# Nanobody substitutions against an Smr domain-containing protein

The site on this Smr domain-containing protein poses a mixed chemical problem. Its largely helical surface sets acidic side chains beside aliphatic and aromatic ones, so a binder has to cover nonpolar surface without stranding charges away from water. All structures and binding effects here are a prediction model's plausible estimates, not measurements.

Target sequence: MPGPKIKDDGSMVTLDLHGLRVDDAIEVTYDTLRLAQDRGRASLKVIHGSSTSGAGRRTIKSALYRLLDRGMLVGGHVHVMKQRSYFTLSLDLTASTDPTPIRLLDVW

Starting nanobody: EVQLVESGGGLVQPGGSLTLSCAASGFPVIFVSMAWYRQAPGKKRELVAAIRISGSTEYMDSVKGRFTISRDNAKNSVYLQMNSLRAEDTAVYYCARERRARDLALSWGQGTLVTVSS

Computed backbone of the complex, before any changes:
Amino acid sequence: MPGPKIKDDGSMVTLDLHGLRVDDAIEVTYDTLRLAQDRGRASLKVIHGSSTSGAGRRTIKSALYRLLDRGMLVGGHVHVMKQRSYFTLSLDLTASTDPTPIRLLDVW
Amino acid sequence: EVQLVESGGGLVQPGGSLTLSCAASGFPVIFVSMAWYRQAPGKKRELVAAIRISGSTEYMDSVKGRFTISRDNAKNSVYLQMNSLRAEDTAVYYCARERRARDLALSWGQGTLVTVSS
């Protein structure tokens, strides 16, 4: 099955979770976040779609927002910009930037 | 640095119970899929139980109803409660961090030996 889509321009990592099961989306988001931090990226954009719940089922959006709101994905000091179909995390710039692009197989 | 340390193995009689523990460091267990595998002498390593981020669990058929996988976020640990043990449960048990979507183990512990014998 196709995985998520990922782009890394050296400053922003974009992760597209369309079509994933919710648990897989959470896992790849966490791994991508850790690697973006480790490689010194300035931001992470996570595309999750606009649905928050349908017929009482979890969606990728609702599950990730629950984690964000509870401080379980990032600390309260991390700036989160929420939009209808994505959110962006402003990451702390740390010591060194690793220019190696983050690739799908690194996180999926 | 990712590290997984299993403990709790030992010698137990058939019908007995044992609790295995896996202490994880370098990552929070609640954000990854965790699993227990086992390997008996001369056999391939096989999945015993897994716990997904959601808390959903999965078990191999021969252990369903006897084994329970769980996790404790405060201790960053994963457990395997083994009840009604049988001789065929004798194996080295390994804790693993895995990517379930690809059926791929990313990290392993050193293993803990469970011997079920009269």
């Amino acid at each position: 099955m196709p995985g998520p889509k990922i782009k890394d321009d050296g400053s922003m990592v974009t992760l597209d979770l369309h079509g994933l099961r919710v648990d897989d989306a959470i896992e790849v988001t966490y791994d991508t976040l850790r690697l973006a931090q480790d490689r010194g990226r300035a931001s992470l954009k996570v595309i999750h779609g606009s649905s928050t719940s349908g017929a009482g089922r979890r969606t990728i959006k609702s599950a990730l927002y629950r984690l964000l709101d509870r401080g379980m994905l990032v600390g309260g000091h991390v700036h989160v910009m929420k939009q209808r179909s994505y959110f962006t995390l402003s990451l702390d710039l740390t010591a060194s930037t690793d220019p190696t692009p983050i690739r799908l197989l690194d996180v999926w | 640095e990712v590290q997984l340390v299993e403990s709790g193995g030992g010698l137990v009689q058939p019908g007995g119970s044992l609790t295995l523990s896996c202490a994880a460091s370098g990552f929070p267990v609640i954000f990854v899929s965790m699993a227990w595998y086992r390997q008996a002498p001369g056999k391939k390593r096989e999945l015993v139980a897994a716990i997904r981020i959601s808390g959903s669990t999965e078990y191999m058929d021969s252990v369903k109803g006897r084994f329970t996988i769980s996790r404790d976020n405060a201790k960053n640990s994963v457990y395997l409660q083994m009840n009604s043990l049988r001789a065929e449960d004798t194996a080295v048990y390994y804790c693993a961090r895995e990517r379930r979507a690809r059926d791929l183990a990313l990290s392993w512990g050193q293993g803990t030996l469970v011997t079920v014998s009269s």

Residues are numbered sequentially along each chain, not by an antibody scheme. Each variant makes one substitution in the best design so far and is compared with it.

## I53P

Proline in place of CDR2 Ile53 is predicted to be strongly beneficial. Isoleucine rests against target Ile26 and Glu27, and proline keeps these neighbours while adding Asp23. Binder Arg52 also settles against target Asp23, and binder Ser33 gains a hydrogen bond to target Glu27. The compact, rigid ring may help seat the loop against the helix. I53P is carried forward.

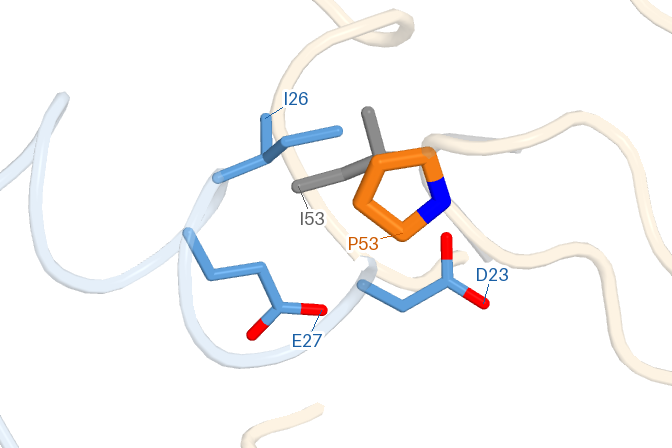
I53P beside target Asp23, Ile26 and Glu27, with the old side chain gray, the new one orange and target residues blue. Throughout, dashed lines are the polar contacts of just the one model drawn; the text goes by what most predictions agree on, which may be fewer bonds.

## R102L

R102L, in CDR3, is predicted to be deleterious. Arginine lies against target Trp108, whereas leucine finds no lasting partner, and binder Arg99 loses its own packing with that tryptophan. A flat, cationic guanidinium group suits an indole ring, which may be why hydrophobicity alone cannot replace it.

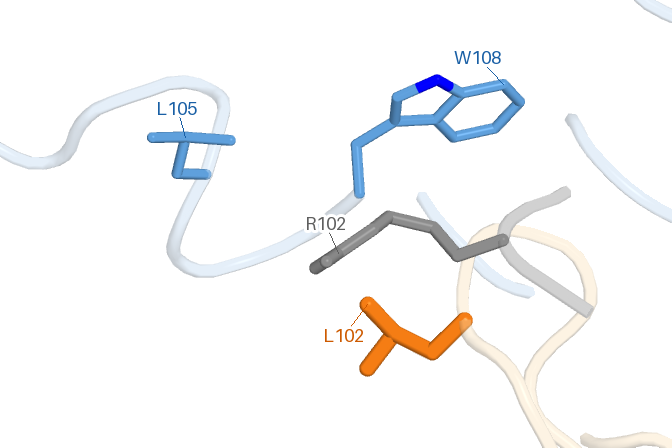
R102L with target Leu105 and Trp108.

## R102I

Isoleucine at the same position is also inferior by the score. Binder residues 102 and 99 again lose their packing with target Trp108, and Arg99 gives up its salt bridge to target Asp31. Binder Arg100 moves against the tryptophan, apparently without making up the loss. Arg102 stays.

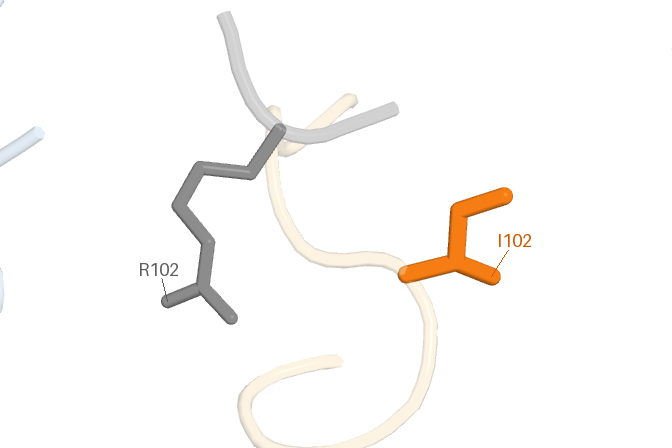
R102I, with the old binder laid onto the new pose and no target residue close enough to draw.

## R97E

Reversing the charge of CDR3 Arg97 is predicted to be damaging. Its salt bridge to target Asp31 disappears, and glutamate makes no persistent contact in its place. The binder also loses the hydrogen bond from its Ser33 to target Glu27. This acidic stretch probably favors a cation opposite it.

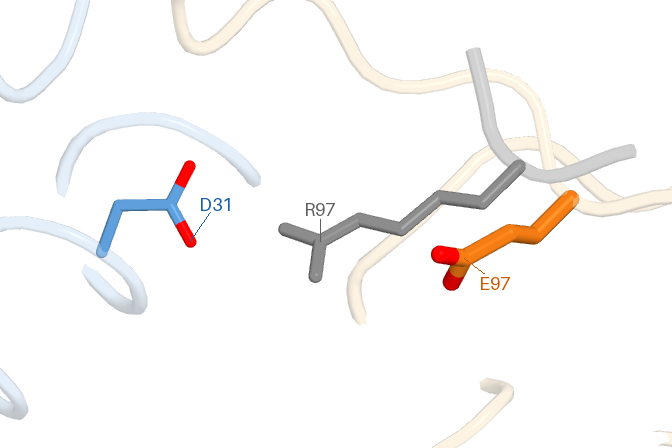
R97E with target Asp31.

## S33T

In CDR1, S33T is inferior by the score. Serine engages target Glu27 through backbone and side-chain hydrogen bonding, and threonine keeps only the side-chain interaction. Branching close to the main chain may disturb the local geometry, so threonine is not kept.

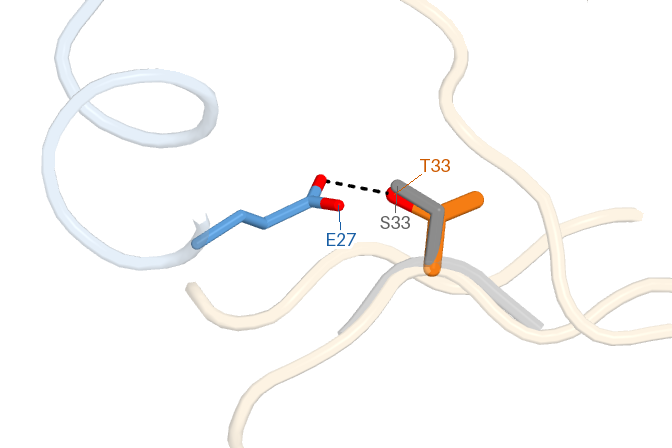
S33T with target Glu27.

## S33G

Removing the side chain with S33G is predicted to be neutral. Glycine only grazes target Glu27 and loses serine's hydrogen bonds, but that glutamate gains packing from binder Val32 and a salt bridge from binder Arg97. These neighbours plausibly compensate. The best design so far is unchanged.

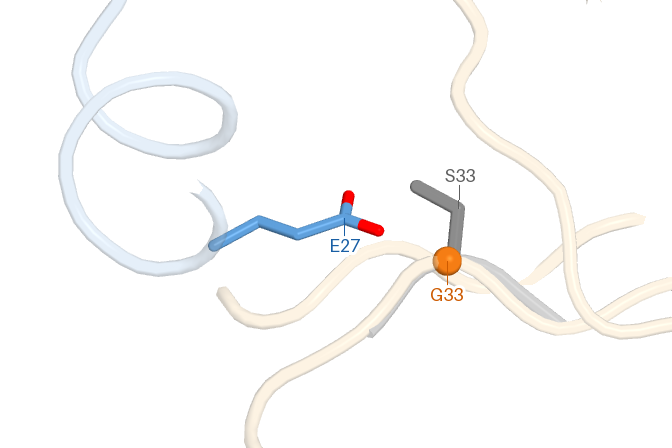
S33G with target Glu27.

## P53H

P53H is predicted to be tolerated, with no clear gain. Where proline touches target Asp23, Ile26 and Glu27, histidine lies against Ile26 and Leu67 and makes a backbone hydrogen bond with Glu27. Binder Arg52 adds a salt bridge to the same glutamate. The exchange appears roughly even, and proline stays.

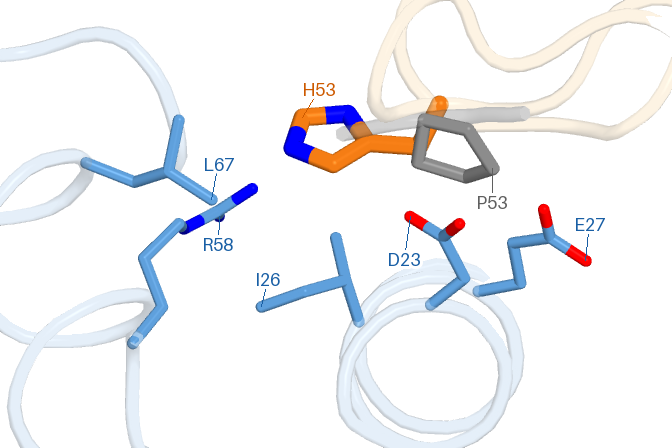
P53H among target Asp23, Ile26, Glu27, Arg58 and Leu67.

## R99W

Tryptophan in place of CDR3 Arg99 is predicted to be severely damaging. Arginine pairs with target Asp31 while leaning on target Trp108, serving an acid and an aromatic ring together. Tryptophan cannot supply that charge, which may explain the loss. The variant cannot be placed reliably on the target, so its contacts are unknown.

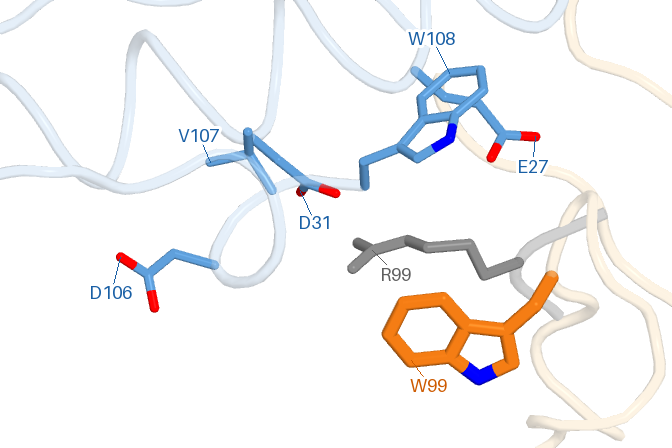
R99W laid onto the earlier design's pose, with target Glu27, Asp31, Asp106, Val107 and Trp108.

## S33H

Histidine at binder position 33 is predicted to be advantageous. Like serine, it hydrogen bonds to target Glu27, but it also reaches Asp23 and Asp24. That glutamate loses contact with binder Pro53 while gaining binder Val32 and a salt bridge from Arg97. The imidazole ring seems to cover more of the acidic surface while still offering it a polar partner. S33H is carried forward with I53P.

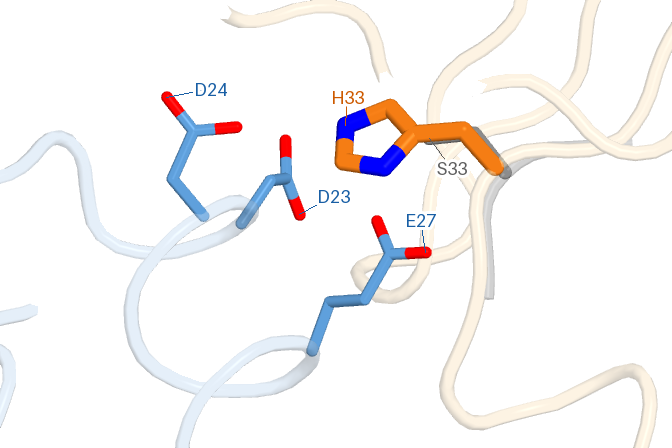
S33H with target Asp23, Asp24 and Glu27.

## P53Y

By the score, P53Y is far inferior. Tyrosine keeps target Ile26, trades Asp23 for Leu67 and makes a backbone hydrogen bond with Glu27, much as histidine does here. The binder now carries His33, however, which loses its Asp23 packing and a hydrogen bond to Glu27. A large ring at 53 may disrupt the seating of His33, although side chain and background both differ from P53H, so their effects cannot be separated.

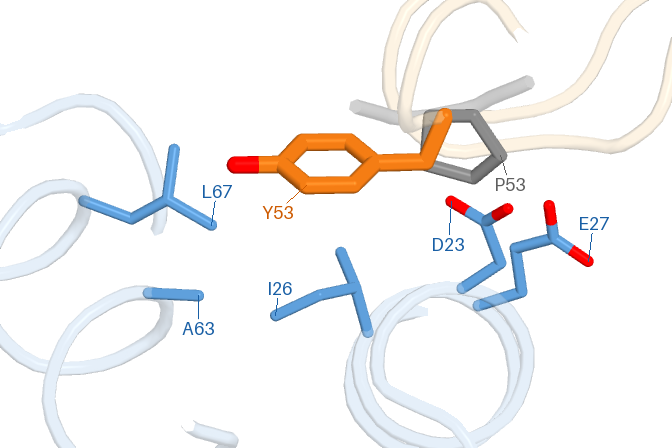
P53Y among target Asp23, Ile26, Glu27, Ala63 and Leu67.

## F31L

Replacing CDR1 Phe31 with leucine is predicted to be beneficial. Phenylalanine sits among target Tyr30, Leu67, Met72 and Leu73, and leucine exchanges Met72 for Ile26 while keeping the rest. Binder Ile30 takes over Met72, binder Phe27 meets target Tyr30, and binder His33 closes on target Glu27. The smaller hydrophobe may let the whole loop fit more snugly. F31L joins the substitutions carried forward.

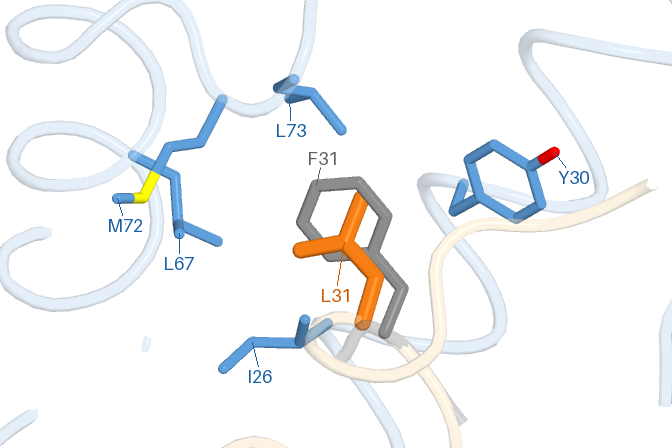
F31L among target Ile26, Tyr30, Leu67, Met72 and Leu73.

## E98Y

E98Y, in CDR3, is predicted to be neutral and is not kept. Both glutamate and tyrosine make only glancing contact with target Glu27. Binder Arg100 gains a salt bridge to target Asp24 but also approaches the like charge of target Arg21, and binder Leu31 loses target Leu73. These changes may cancel.

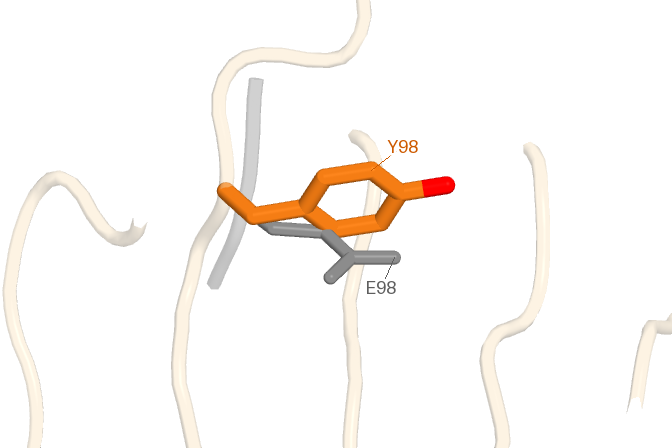
E98Y, with no target residue close enough to draw.

## E98K

Lysine at position 98 is predicted to be strongly deleterious. Like glutamate, it hardly reaches target Glu27. Binder Val32 and Arg100 gain packing with target Tyr30 and Asp24, respectively. Binder Leu31 loses target Leu73, but that also happens in the neutral tyrosine variant, so the contacts do not explain the result. Another positive charge might unsettle this arginine-rich loop.

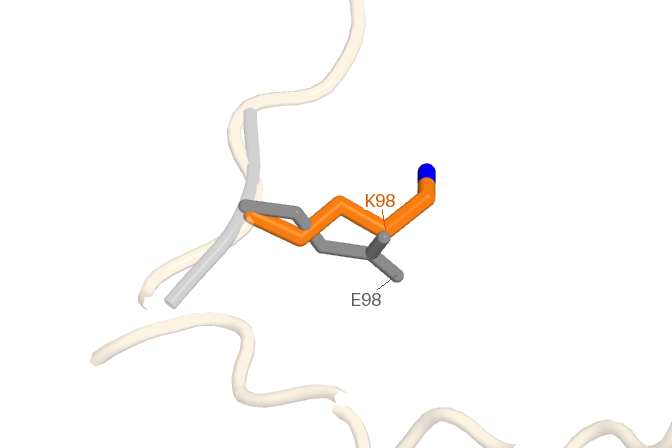
E98K, with no target residue in drawing range.

## R97S

Shortening binder Arg97 to serine gives a variant far inferior by the score. Arginine now bridges target Glu27 and Asp31, and serine holds neither. The nanobody shifts on the target, with its His33 losing the Asp23 packing and the backbone hydrogen bond to Glu27. The long cation therefore seems to help position CDR1 as well as its own loop.

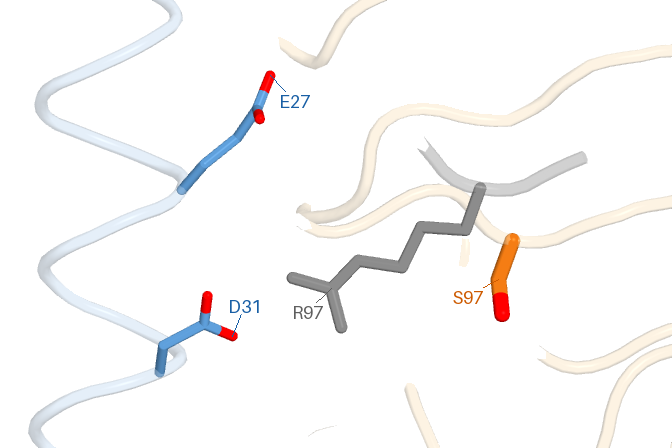
R97S with target Glu27 and Asp31.

## R52E

Charge reversal at CDR2 Arg52 is predicted to be tolerated, without improvement. Either side chain rests against target Asp23. Glutamate gains a salt bridge to target Arg21 but brings its negative charge near Asp23, so attraction and repulsion may balance. The best design so far keeps arginine.

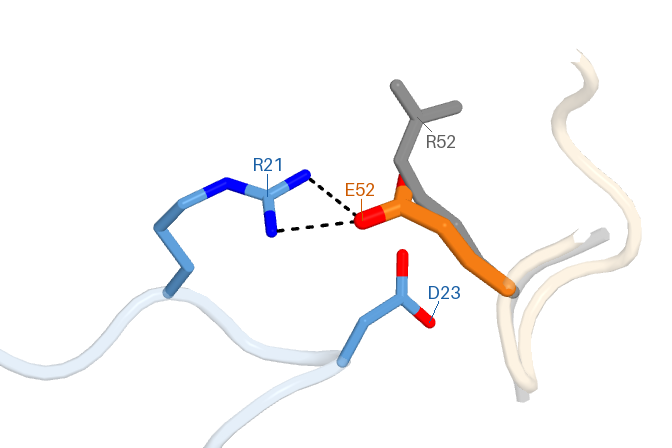
R52E with target Arg21 and Asp23.

## R97Y

R97Y is predicted to be highly damaging. It removes the charge that pairs with target Glu27 and Asp31, and the modelled complex is too uncertain to assign new contacts. Together with the glutamate and serine variants, this suggests that neither bulk nor polarity can stand in for arginine here.

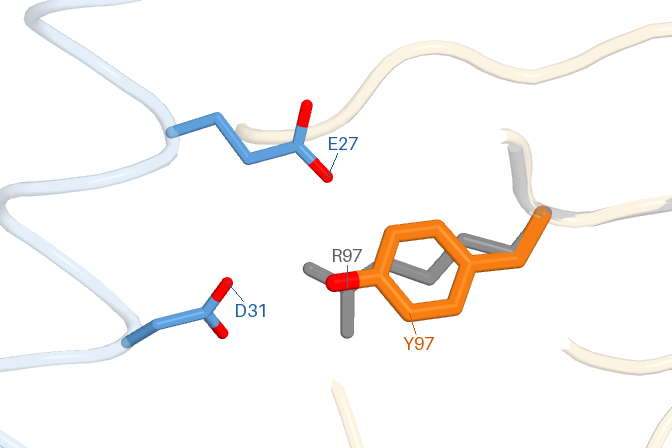
R97Y laid onto the earlier design's pose, with target Glu27 and Asp31.

## S54V

Valine at CDR2 position 54 is about level with serine by the score. The hydroxyl's hydrogen bonds to target Asp23 and Arg58 give way to packing against target Val22 and Asp23, while the backbone hydrogen bond to Asp23 survives. The added packing may offset these losses and those of backbone hydrogen bonds involving binder His33 and Arg99. Serine stays.

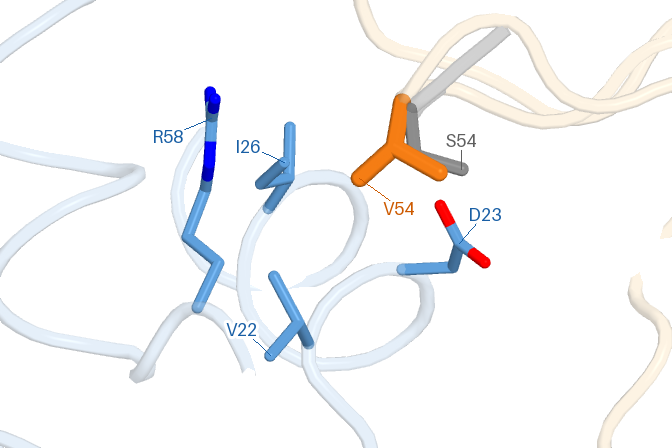
S54V with target Val22, Asp23, Ile26 and Arg58.

## E98H

Histidine in place of binder Glu98 is predicted to be markedly deleterious. The faint contact with target Glu27 disappears, and binder His33 loses its packing with target Asp23 and Glu27 along with a hydrogen bond to the latter. New salt bridges from binder Arg52 and Arg100 to target Asp24 apparently do not compensate. The effect is probably indirect, perhaps through loop shape.

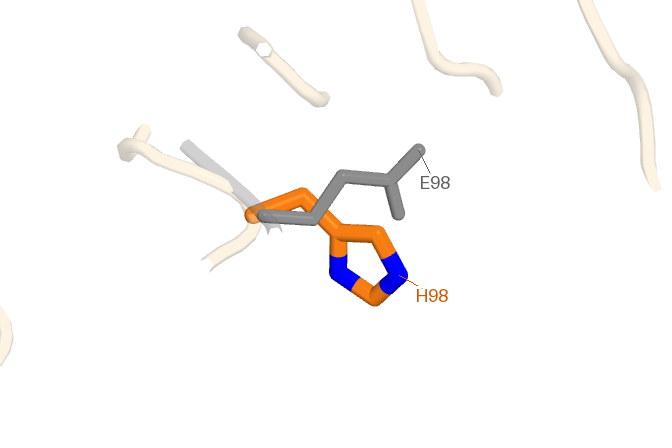
E98H, with no target residue near enough to show.

## The design with F31L, S33H and I53P

The best design overall combines F31L, S33H and I53P. It is far superior to the start by the score, and its interface is predicted with confidence.

Final nanobody: EVQLVESGGGLVQPGGSLTLSCAASGFPVILVHMAWYRQAPGKKRELVAAIRPSGSTEYMDSVKGRFTISRDNAKNSVYLQMNSLRAEDTAVYYCARERRARDLALSWGQGTLVTVSS

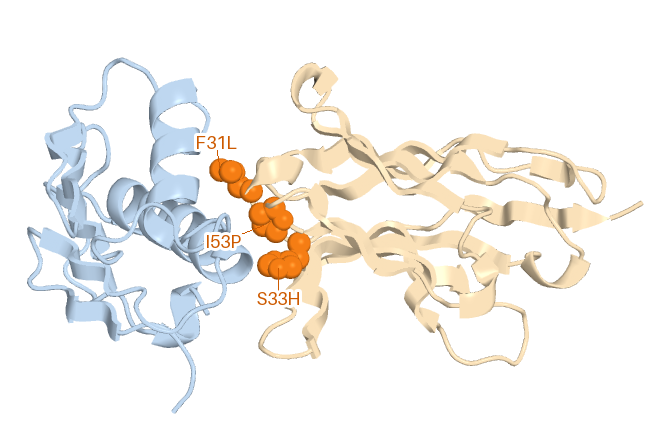
The whole final complex, with the target pale blue, the binder pale orange and the side chains that differ from the start as orange spheres.

## What this target wants from a binder

The predictions favor arginine at binder positions 97, 99 and 102. Arg97 pairs with target Glu27 and Asp31. Arg99 links Asp31 to the target's C-terminal Val107 and Trp108, and Arg102 also engages that tryptophan. Every replacement tried at these positions is predicted to be deleterious.

The hydrophobic patch of target Ile26, Tyr30, Leu67, Met72 and Leu73 is modelled as preferring leucine to phenylalanine at binder position 31, supported by binder Phe27, Pro28 and Ile30. Along the helix from target Asp23 to Glu27, the favored combination is a hydrogen-bonding histidine at binder position 33 and a compact proline at 53. Binder positions 52 and 54 look more permissive, accepting glutamate and valine, respectively, without gain.

The predictions argue against removing the contacting CDR3 arginines, placing threonine at 33, or combining tyrosine at 53 with His33. They also disfavor lysine and histidine at binder position 98, where tyrosine is tolerated: even a residue that scarcely meets the target can matter greatly to predicted binding.